Nanobody substitutions at a gamma-glutamyl cyclotransferase interface

The target is gamma-glutamyl cyclotransferase from Comamonadaceae.

Target sequence: MTAPSDLHVFVYGTLRRGEANDINRLRPAPRYLGQARICGVLYDLGPYPGLVLGGTDPVLGEVYAIVPELERQLDAIEAVAPVPSGEYARRHVELVLDGRPLRCLVYEIDPLRVRGRPRINAGDWLQRR

Starting nanobody, numbered sequentially along the chain: DVQLQESGGGSVQAGGSLTLSCTASGLGFPILVMGWYRQAPGKERELIATINIFGRPYYKDSVQGRFIITRDNTGDNTKSTVTLQMNRLKPEDTAVYYCNTIAGPLAEQTWGQGTRVTVSS

Modelled complex:
């Protein structure tokens, strides 16, 4: 159960549980809420993926409740604040988790960075092949 | 807050190489991102390269393939040393290079004093 003031993040790549940059290693710790799908295209950049939002294809990810301190750390780690690198941008998506609508932060890659890169057709970083 | 120590820099002919180093101590909190900005005379300070707590680098397009950033942390990530290896230097790379860190639960920036790099043609 999320607290009313909690923020929500959707993670689809190396921040996922058990992956190279597992969000659960950060402090203050996030709280796992479940898996969800959003509309987008997932691209394989080698050591990490990029997500471009939109379209009708599903992308699988994990939803976490986070406190503002962790959001600031994620923004810094993803180089979107305080000075953006331009590779990723903050976005918000609406999704449904266990019958509840949630507004989640997601980090979208600049579409120019995925030019010529293979798509992960399964829409799931863990099923990339 | 964060204590920074910068080293390296100097003058080199075009095509040469230089290495910059920056050591940061977070005083008991993690160092989330380290990197370099540069500022040429009369220009705005610009981001050149960063490397985050997970070891993932970012490079400005104009230095991609020529500059290499690497990072060595203590086990709890409260002290970090980053190195910027600058290869195939061009006169356009002439600038003051500033180490920058982002650290702690509030993700606050700290800036170094700057290291001058001069590339002559």
């Amino acid at each position: 159960m999320t607290a009313p003031s909690d923020l929500h993040v959707f993670v689809y790549g190396t921040l996922r549980r058990g992956e190279a940059n597992d969000i659960n290693r950060l402090r203050p710790a996030p709280r796992y809420l479940g898996q969800a799908r959003i509309c987008g295209v997932l691209y394989d950049l080698g050591p990490y993926p990029g997500l471009v939002l939109g379209g009708t294809d599903p992308v699988l990810g994990e939803v976490y409740a986070i406190v503002p301190e962790l959001e600031r750390q994620l923004d810094a780690i993803e180089a979107v604040a305080p000075v953006p690198s331009g590779e990723y941008a903050r976005r918000h998506v609406e999704l449904v988790l266990d019958g509840r609508p949630l507004r989640c932060l997601v980090y979208e890659i600049d579409p120019l960075r995925v030019r010529g890169r293979p798509r992960i057709n399964a829409g799931d970083w863990l099923q990339r092949r | 807050d964060v204590q920074l120590q910068e080293s390296g820099g100097g003058s080199v002919q075009a095509g040469g190489s230089l290495t910059l180093s920056c050591t940061a101590s977070g005083l008991g909190f993690p160092i989330l991102v380290m990197g370099w900005y540069r500022q040429a005379p009369g220009k705005e300070r610009e981001l050149i390269a960063t490397i985050n707590i997970f070891g993932r680098p970012y490079y400005k397009d104009s230095v991609q393939g020529r500059f290499i950033i690497t990072r060595d942390n203590t086990g709890d990530n409260t002290k970090s040393t980053v190195t910027l290896q600058m290869n195939r230097l061009k006169p356009e790379d002439t600038a003051v290079y500033y180490c920058n860190t982002i650290a702690g639960p509030l993700a606050e920036q700290t800036w170094g004093q700057g290291t001058r790099v001069t590339v002559s043609s």

Every structure and every effect on binding described here is computed rather than measured.

Step 1 introduces R56K in CDR2 of the binder, where the arginine rests against target Y48 and hydrogen-bonds to target Y88. Predicted affinity falls sharply, and the starting design remains the incumbent, the best design so far. The variant has no reliable pose. Lysine keeps the charge, so the flat, hydrogen-bonding guanidinium group may be what matters in this setting.

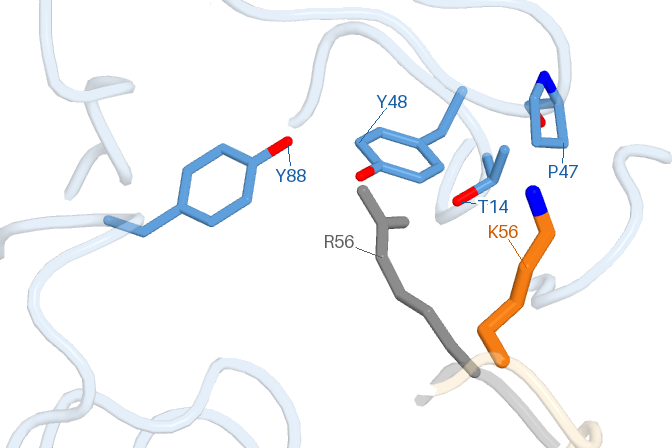
R56K overlaid on the earlier pose near target Y48 and Y88, with the old side chain gray, the new one orange and target residues blue. Dashes in these pictures mark polar contacts in a single prediction; the discussion ignores those that don't recur across predictions.

Step 2 combines Y58Q in CDR2 with L106Y in CDR3. Y58 contacts target S85 and hydrogen-bonds to its backbone, while L106 only grazes target R72. Predicted binding is stronger, and both substitutions are carried forward. Q58 stays against S85 and forms a hydrogen bond to E87 in the same target loop, and Y106 lightly brushes target E69 and R72. A flexible amide plausibly suits this polar loop, but the gain cannot be assigned to either substitution alone.

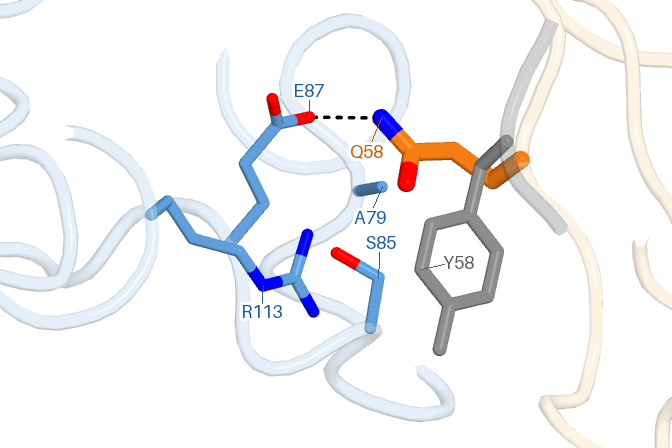
Y58Q with target A79, S85, E87 and R113.

In step 3, F54Y adds a hydroxyl to a CDR2 ring that lies against target N21, L26 and I77. Predicted affinity decreases, so phenylalanine stays. The tyrosine retains N21 and I77 but loses L26, and binder P105 and Q109 lose their contacts with target E69 and P82, respectively. A polar tip may fit poorly in this partly hydrophobic site and shift the binder.

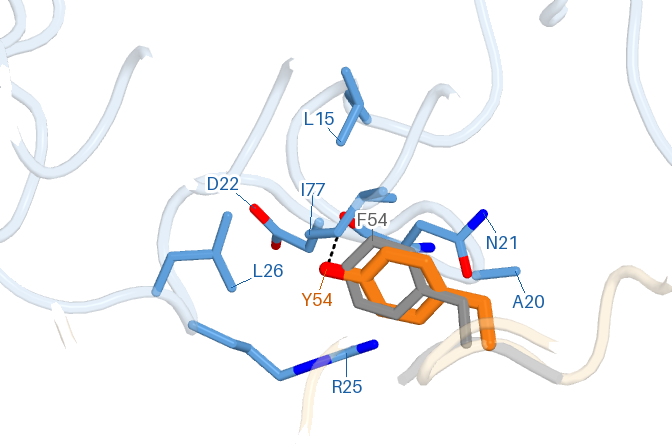
F54Y with target N21, L26 and I77.

Step 4 applies R56K to the design that now carries Q58 and Y106. Here the arginine contacts target Y48 and Y88 and forms a salt bridge with target E78. The substitution is computed to be favorable and joins the incumbent. K56 keeps Y48 and pairs with target E87 instead, while binder Q58 gains target A79; the contacts of binder P105 with target E69 and binder Q109 with target P82 are lost. The contrast with step 1 shows that the effect depends on the surrounding sequence, perhaps because replacing the bulky Y58 lets lysine reach E87.

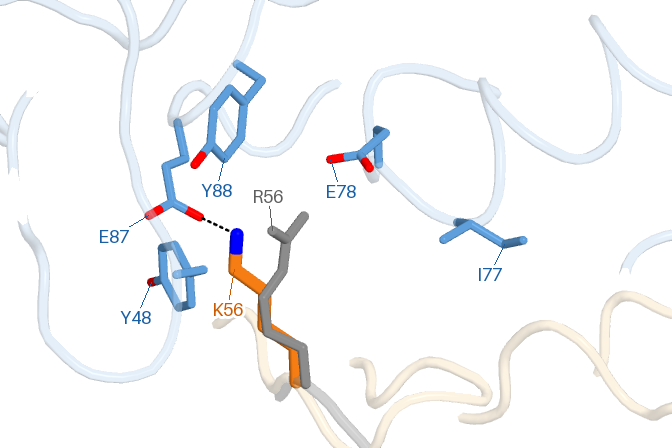
R56K with target Y48, E78, E87 and Y88.

Step 5 tests G104T at a CDR3 glycine that makes only marginal contact with target Q73. Predicted binding is much weaker, and glycine is retained. No dependable placement emerges for the variant. The loop may need a backbone shape that glycine allows and a beta-branched residue resists.

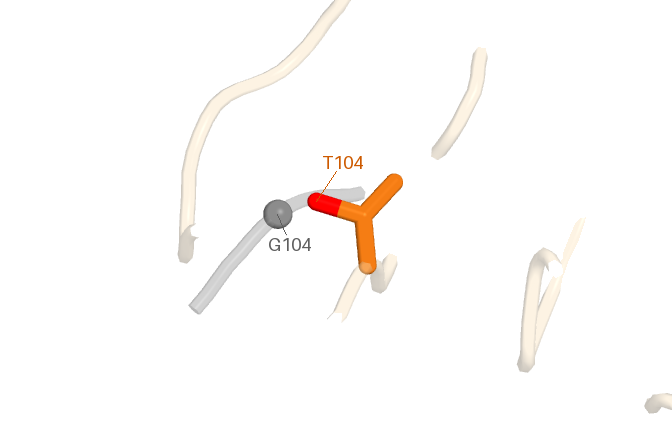
G104T, with no target residue near enough to be drawn.

Step 6 pairs L32Y in CDR1 with F54Q. L32 sits against target Q73 and I77, and F54 against target N21 and I77. Predicted affinity decreases greatly, and neither substitution is kept. The binding geometry is uncertain. Both original residues give I77 a nonpolar partner, which a larger ring or a polar amide could disturb, although their effects cannot be separated.

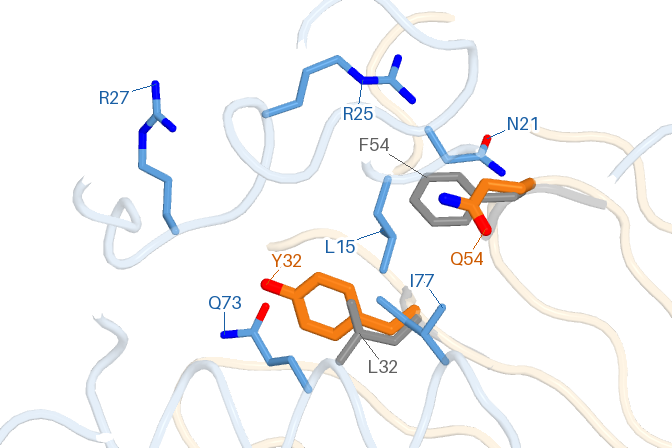
L32Y and F54Q overlaid on the earlier pose near target N21, Q73 and I77.

In step 7, A107T enlarges a CDR3 alanine that lies against R72 on a target helix. The change is computed to be strongly unfavorable and is dropped. With no trustworthy pose, the cause is unclear; branching close to the backbone may crowd the helix or alter the binder loop.

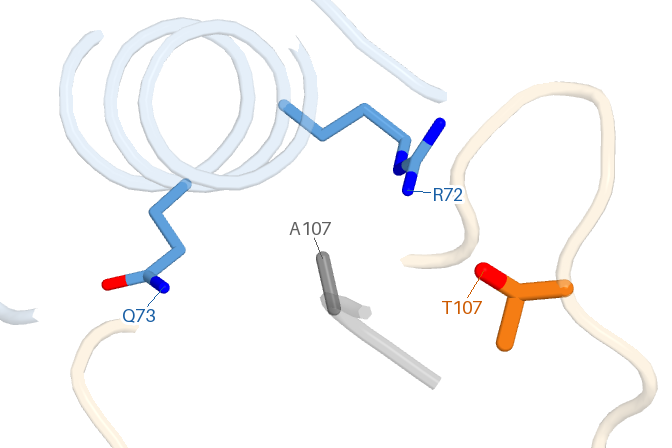
A107T overlaid on the earlier pose beside target R72 and Q73.

Step 8 makes F54T and K56Y together. F54 contacts target N21 and I77, while K56 contacts target Y48 and pairs with target E87. Predicted affinity falls steeply, leaving the incumbent in place. The variant cannot be positioned reliably. Threonine offers much less nonpolar surface than phenylalanine, and tyrosine cannot supply the salt bridge, so either could be responsible.

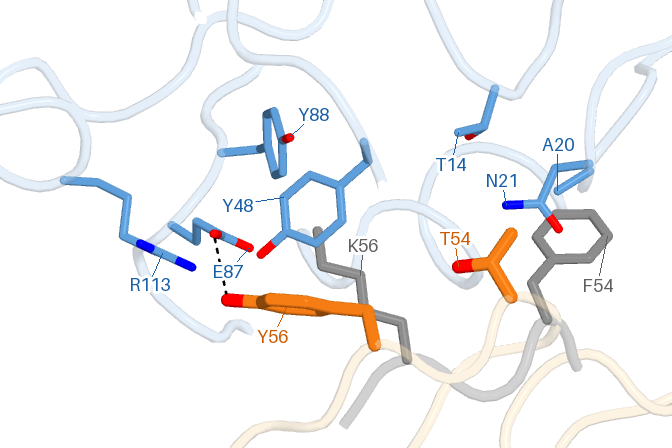
F54T and K56Y with target N21, Y48, E87 and Y88.

Step 9 lengthens a CDR1 side chain with V33L, where the valine meets A76 on the target helix. Predicted binding is far weaker, and valine stays. L33 reaches target A79 as well as A76, and binder L32 and Q109 gain target A76 and P82, respectively. Binder Q58, however, gives up A79 and its hydrogen bond to target E87, bonding to the backbone of target E78 instead. The longer side chain may displace Q58 at a cost that the added contacts do not repay.

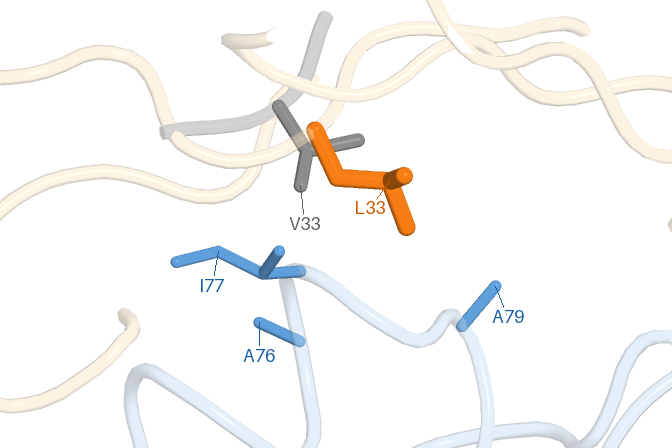
V33L with target A76, I77 and A79.

Step 10 tries V33T at the same valine facing target A76. Predicted affinity falls by a large margin, and the incumbent is unchanged. The model gives no credible pose. Because threonine is close to valine in shape, the likely problem is a hydroxyl placed against the methyl group of A76.

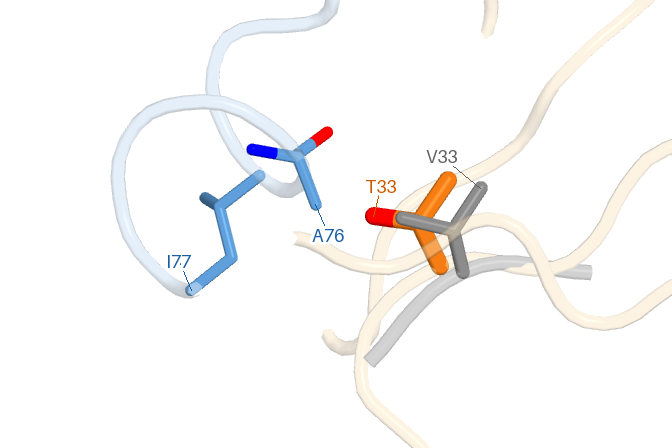
V33T overlaid on the earlier pose beside target A76 and I77.

Step 11 restores the starting CDR2 through K56R and Q58Y. K56 contacts target Y48 and pairs with target E87; Q58 lies against target A79 and S85 and hydrogen-bonds to S85 and E87. The reversal is computed to be highly unfavorable and is discarded. R56 contacts target Y48 and Y88 and pairs with target E78, Y58 keeps only its packing against S85, and binder Q109 regains target P82. Neither restored residue engages E87, which suggests that this acid underlies the advantage of lysine and glutamine together.

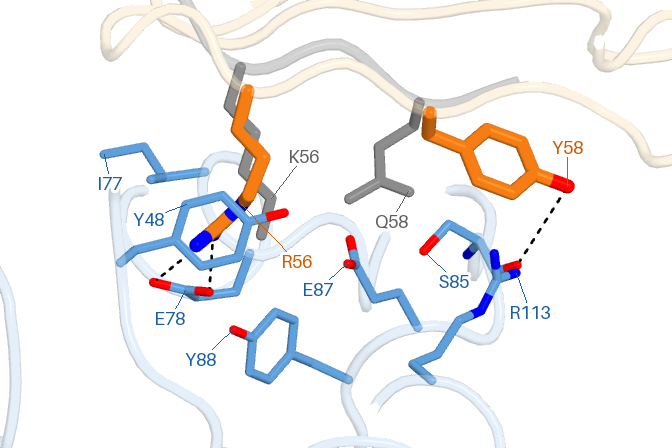
K56R and Q58Y with target Y48, E78, S85, E87 and Y88.

In step 12, Y106F removes the hydroxyl from a CDR3 tyrosine that rests on target E69 in the incumbent. Predicted affinity decreases sharply, so tyrosine is kept. The variant's placement is unresolved. The hydroxyl may suit the charged surroundings of E69, but the incumbent shows no hydrogen bond from it, and the contacts do not explain so large a loss.

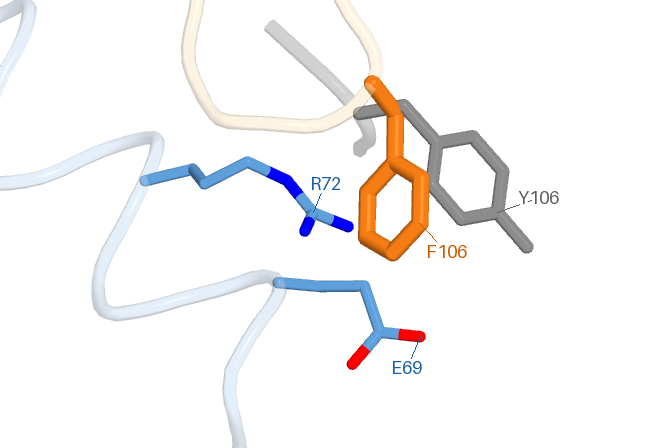
Y106F overlaid on the earlier pose beside target E69 and R72.

Step 13 alters CDR3 with P105Q and A107W. The proline skims target E69 and Q73, and the alanine contacts target R72. Predicted binding is weaker, and the pair is not adopted. Q105 meets E69 and makes a backbone hydrogen bond with R72, while W107 spreads over target R72, A81 and P82 and bonds to the R72 backbone. Binder L32 gains target A76, but binder L47, Q58 and I102 lose target V83, A79 and A76, respectively. The added bulk may trade established contacts for local ones.

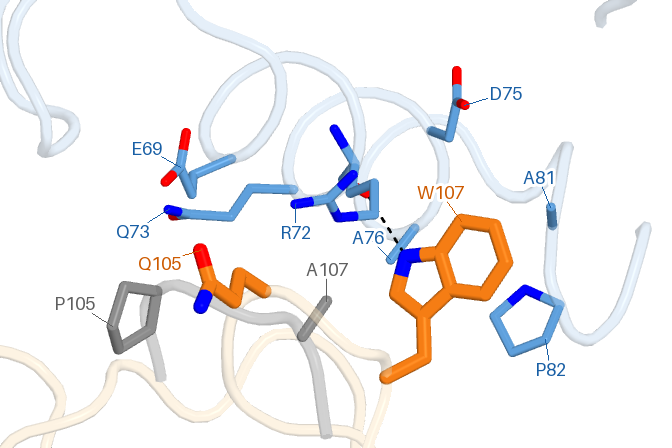
P105Q and A107W with target E69, R72, A81 and P82.

Step 14 couples F54G with G104V, changing the ring that covers target N21 and I77 and the glycine at the edge of target Q73. Predicted affinity falls far below that of the incumbent, which stands. No convincing complex is obtained. Removing the ring probably leaves a gap, and valine may strain CDR3 as proposed for threonine in step 5.

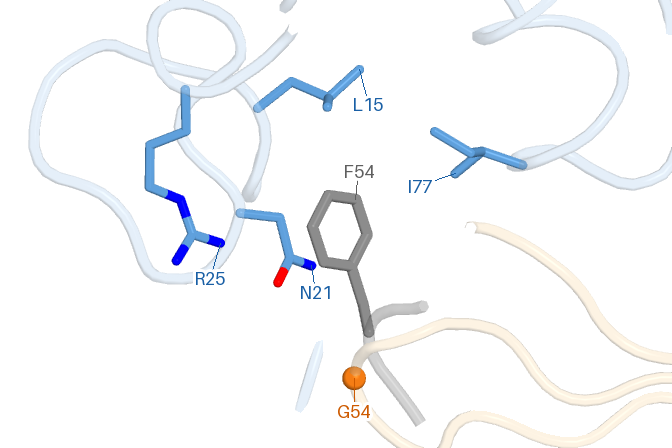
F54G overlaid on the earlier pose near target L15, N21, R25 and I77.

Step 15 makes F54I alone, putting a branched aliphatic group in place of the ring against target N21 and I77. Predicted binding is much weaker, and F54 remains. The isoleucine touches target A20 and N21 but not I77, and binder N52 and M53's predecessor in the sequence, I53, also stop packing against I77. Hydrophobicity alone seems insufficient; the reach and flat shape of phenylalanine may seat this whole stretch of CDR2.

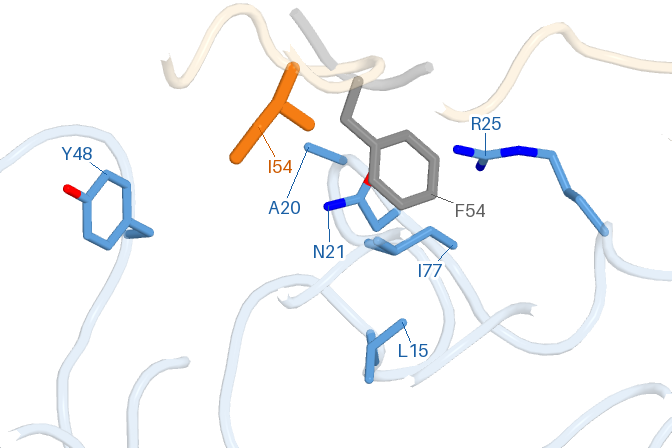
F54I with target A20, N21 and I77.

Step 16 introduces Y106I at the tyrosine lying on target E69. The substitution is computed to be very unfavorable and is set aside. Its contacts cannot be read with confidence. Together with step 12, the result suggests that a purely nonpolar side chain, aromatic or aliphatic, suits this charged patch poorly.

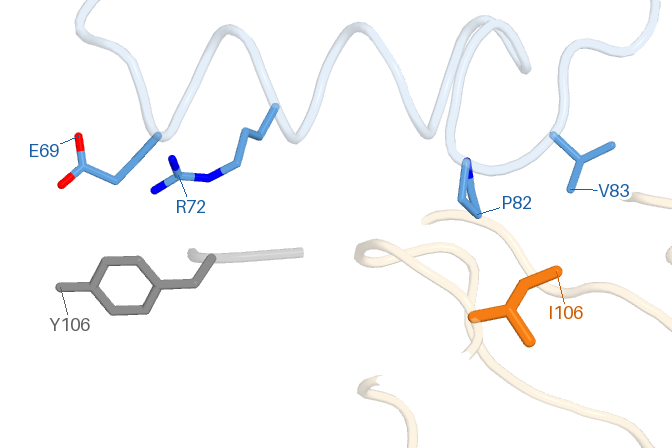
Y106I overlaid on the earlier pose near target E69, R72, P82 and V83.

In step 17, L32K places a charge at the CDR1 leucine that contacts target Q73 and I77. Predicted affinity decreases greatly, and leucine is retained. The binder adopts a different pose, with K32 against target A79 and S85 and in a salt bridge with target E87. Lysine is probably ill suited to the nonpolar contact at I77, and the new ion pair comes at the expense of the original arrangement.

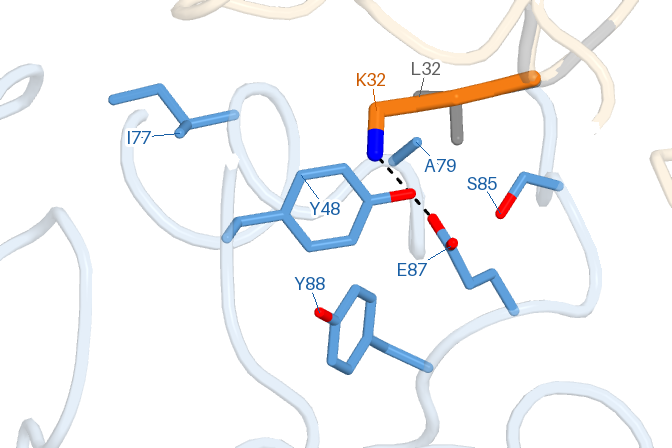
L32K near target A79, S85 and E87, with the old binder overlaid on the new pose.

Step 18 combines I53M in CDR2 with P105Y in CDR3. I53 contacts target I77, while P105 only brushes target E69 and Q73. Predicted affinity rises, and both substitutions enter the incumbent. M53 keeps I77 and extends to target L26, while Y105 lies against target R27 and makes a backbone hydrogen bond with Q73. Flexible methionine can span neighboring hydrophobic side chains, and an aromatic ring is a good partner for arginine, so either or both may contribute.

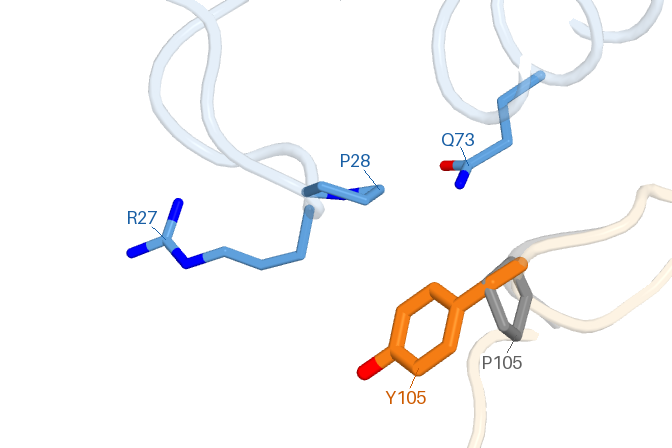
P105Y with target R27, P28 and Q73.

This design is the best overall. It carries I53M, R56K, Y58Q, P105Y and L106Y, its modelled interface is confident, and its predicted binding is far stronger than that of the starting nanobody.

Final sequence: DVQLQESGGGSVQAGGSLTLSCTASGLGFPILVMGWYRQAPGKERELIATINMFGKPQYKDSVQGRFIITRDNTGDNTKSTVTLQMNRLKPEDTAVYYCNTIAGYYAEQTWGQGTRVTVSS

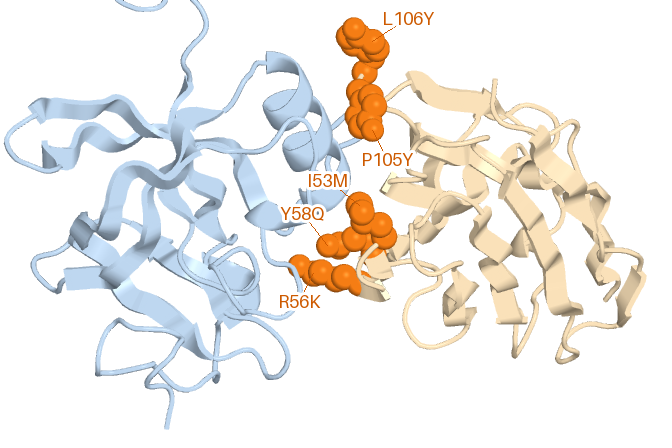
The final complex, with the target pale blue, the binder pale orange and side chains that differ from the start as orange spheres.

The predictions favor a closely fitted nonpolar center around target A76 and I77. On the binder, this means leucine at 32, valine at 33 and an unsubstituted phenyl ring at 54, with M53 reaching target L26. Binder N52 hydrogen-bonds to the I77 backbone, I102 contacts target A76 and P82, and framework Y37 and L47 cover target V83, although these positions are not varied. Around that center, the predictions favor polar partners: binder K56 and Q58 together at target E87, and tyrosine at 106 beside target E69. Tyrosine at 105, tested only together with M53, adds contact with target R27.

The predictions disfavor charge at binder position 32, extra length or polarity at 33, every tested replacement of F54, and nonpolar replacements of Y106. They also favor keeping G104 and A107 small. Additional contacts do not raise predicted affinity in the variants where larger side chains at 33, or at 105 and 107 together, disturb the contacts of binder Q58.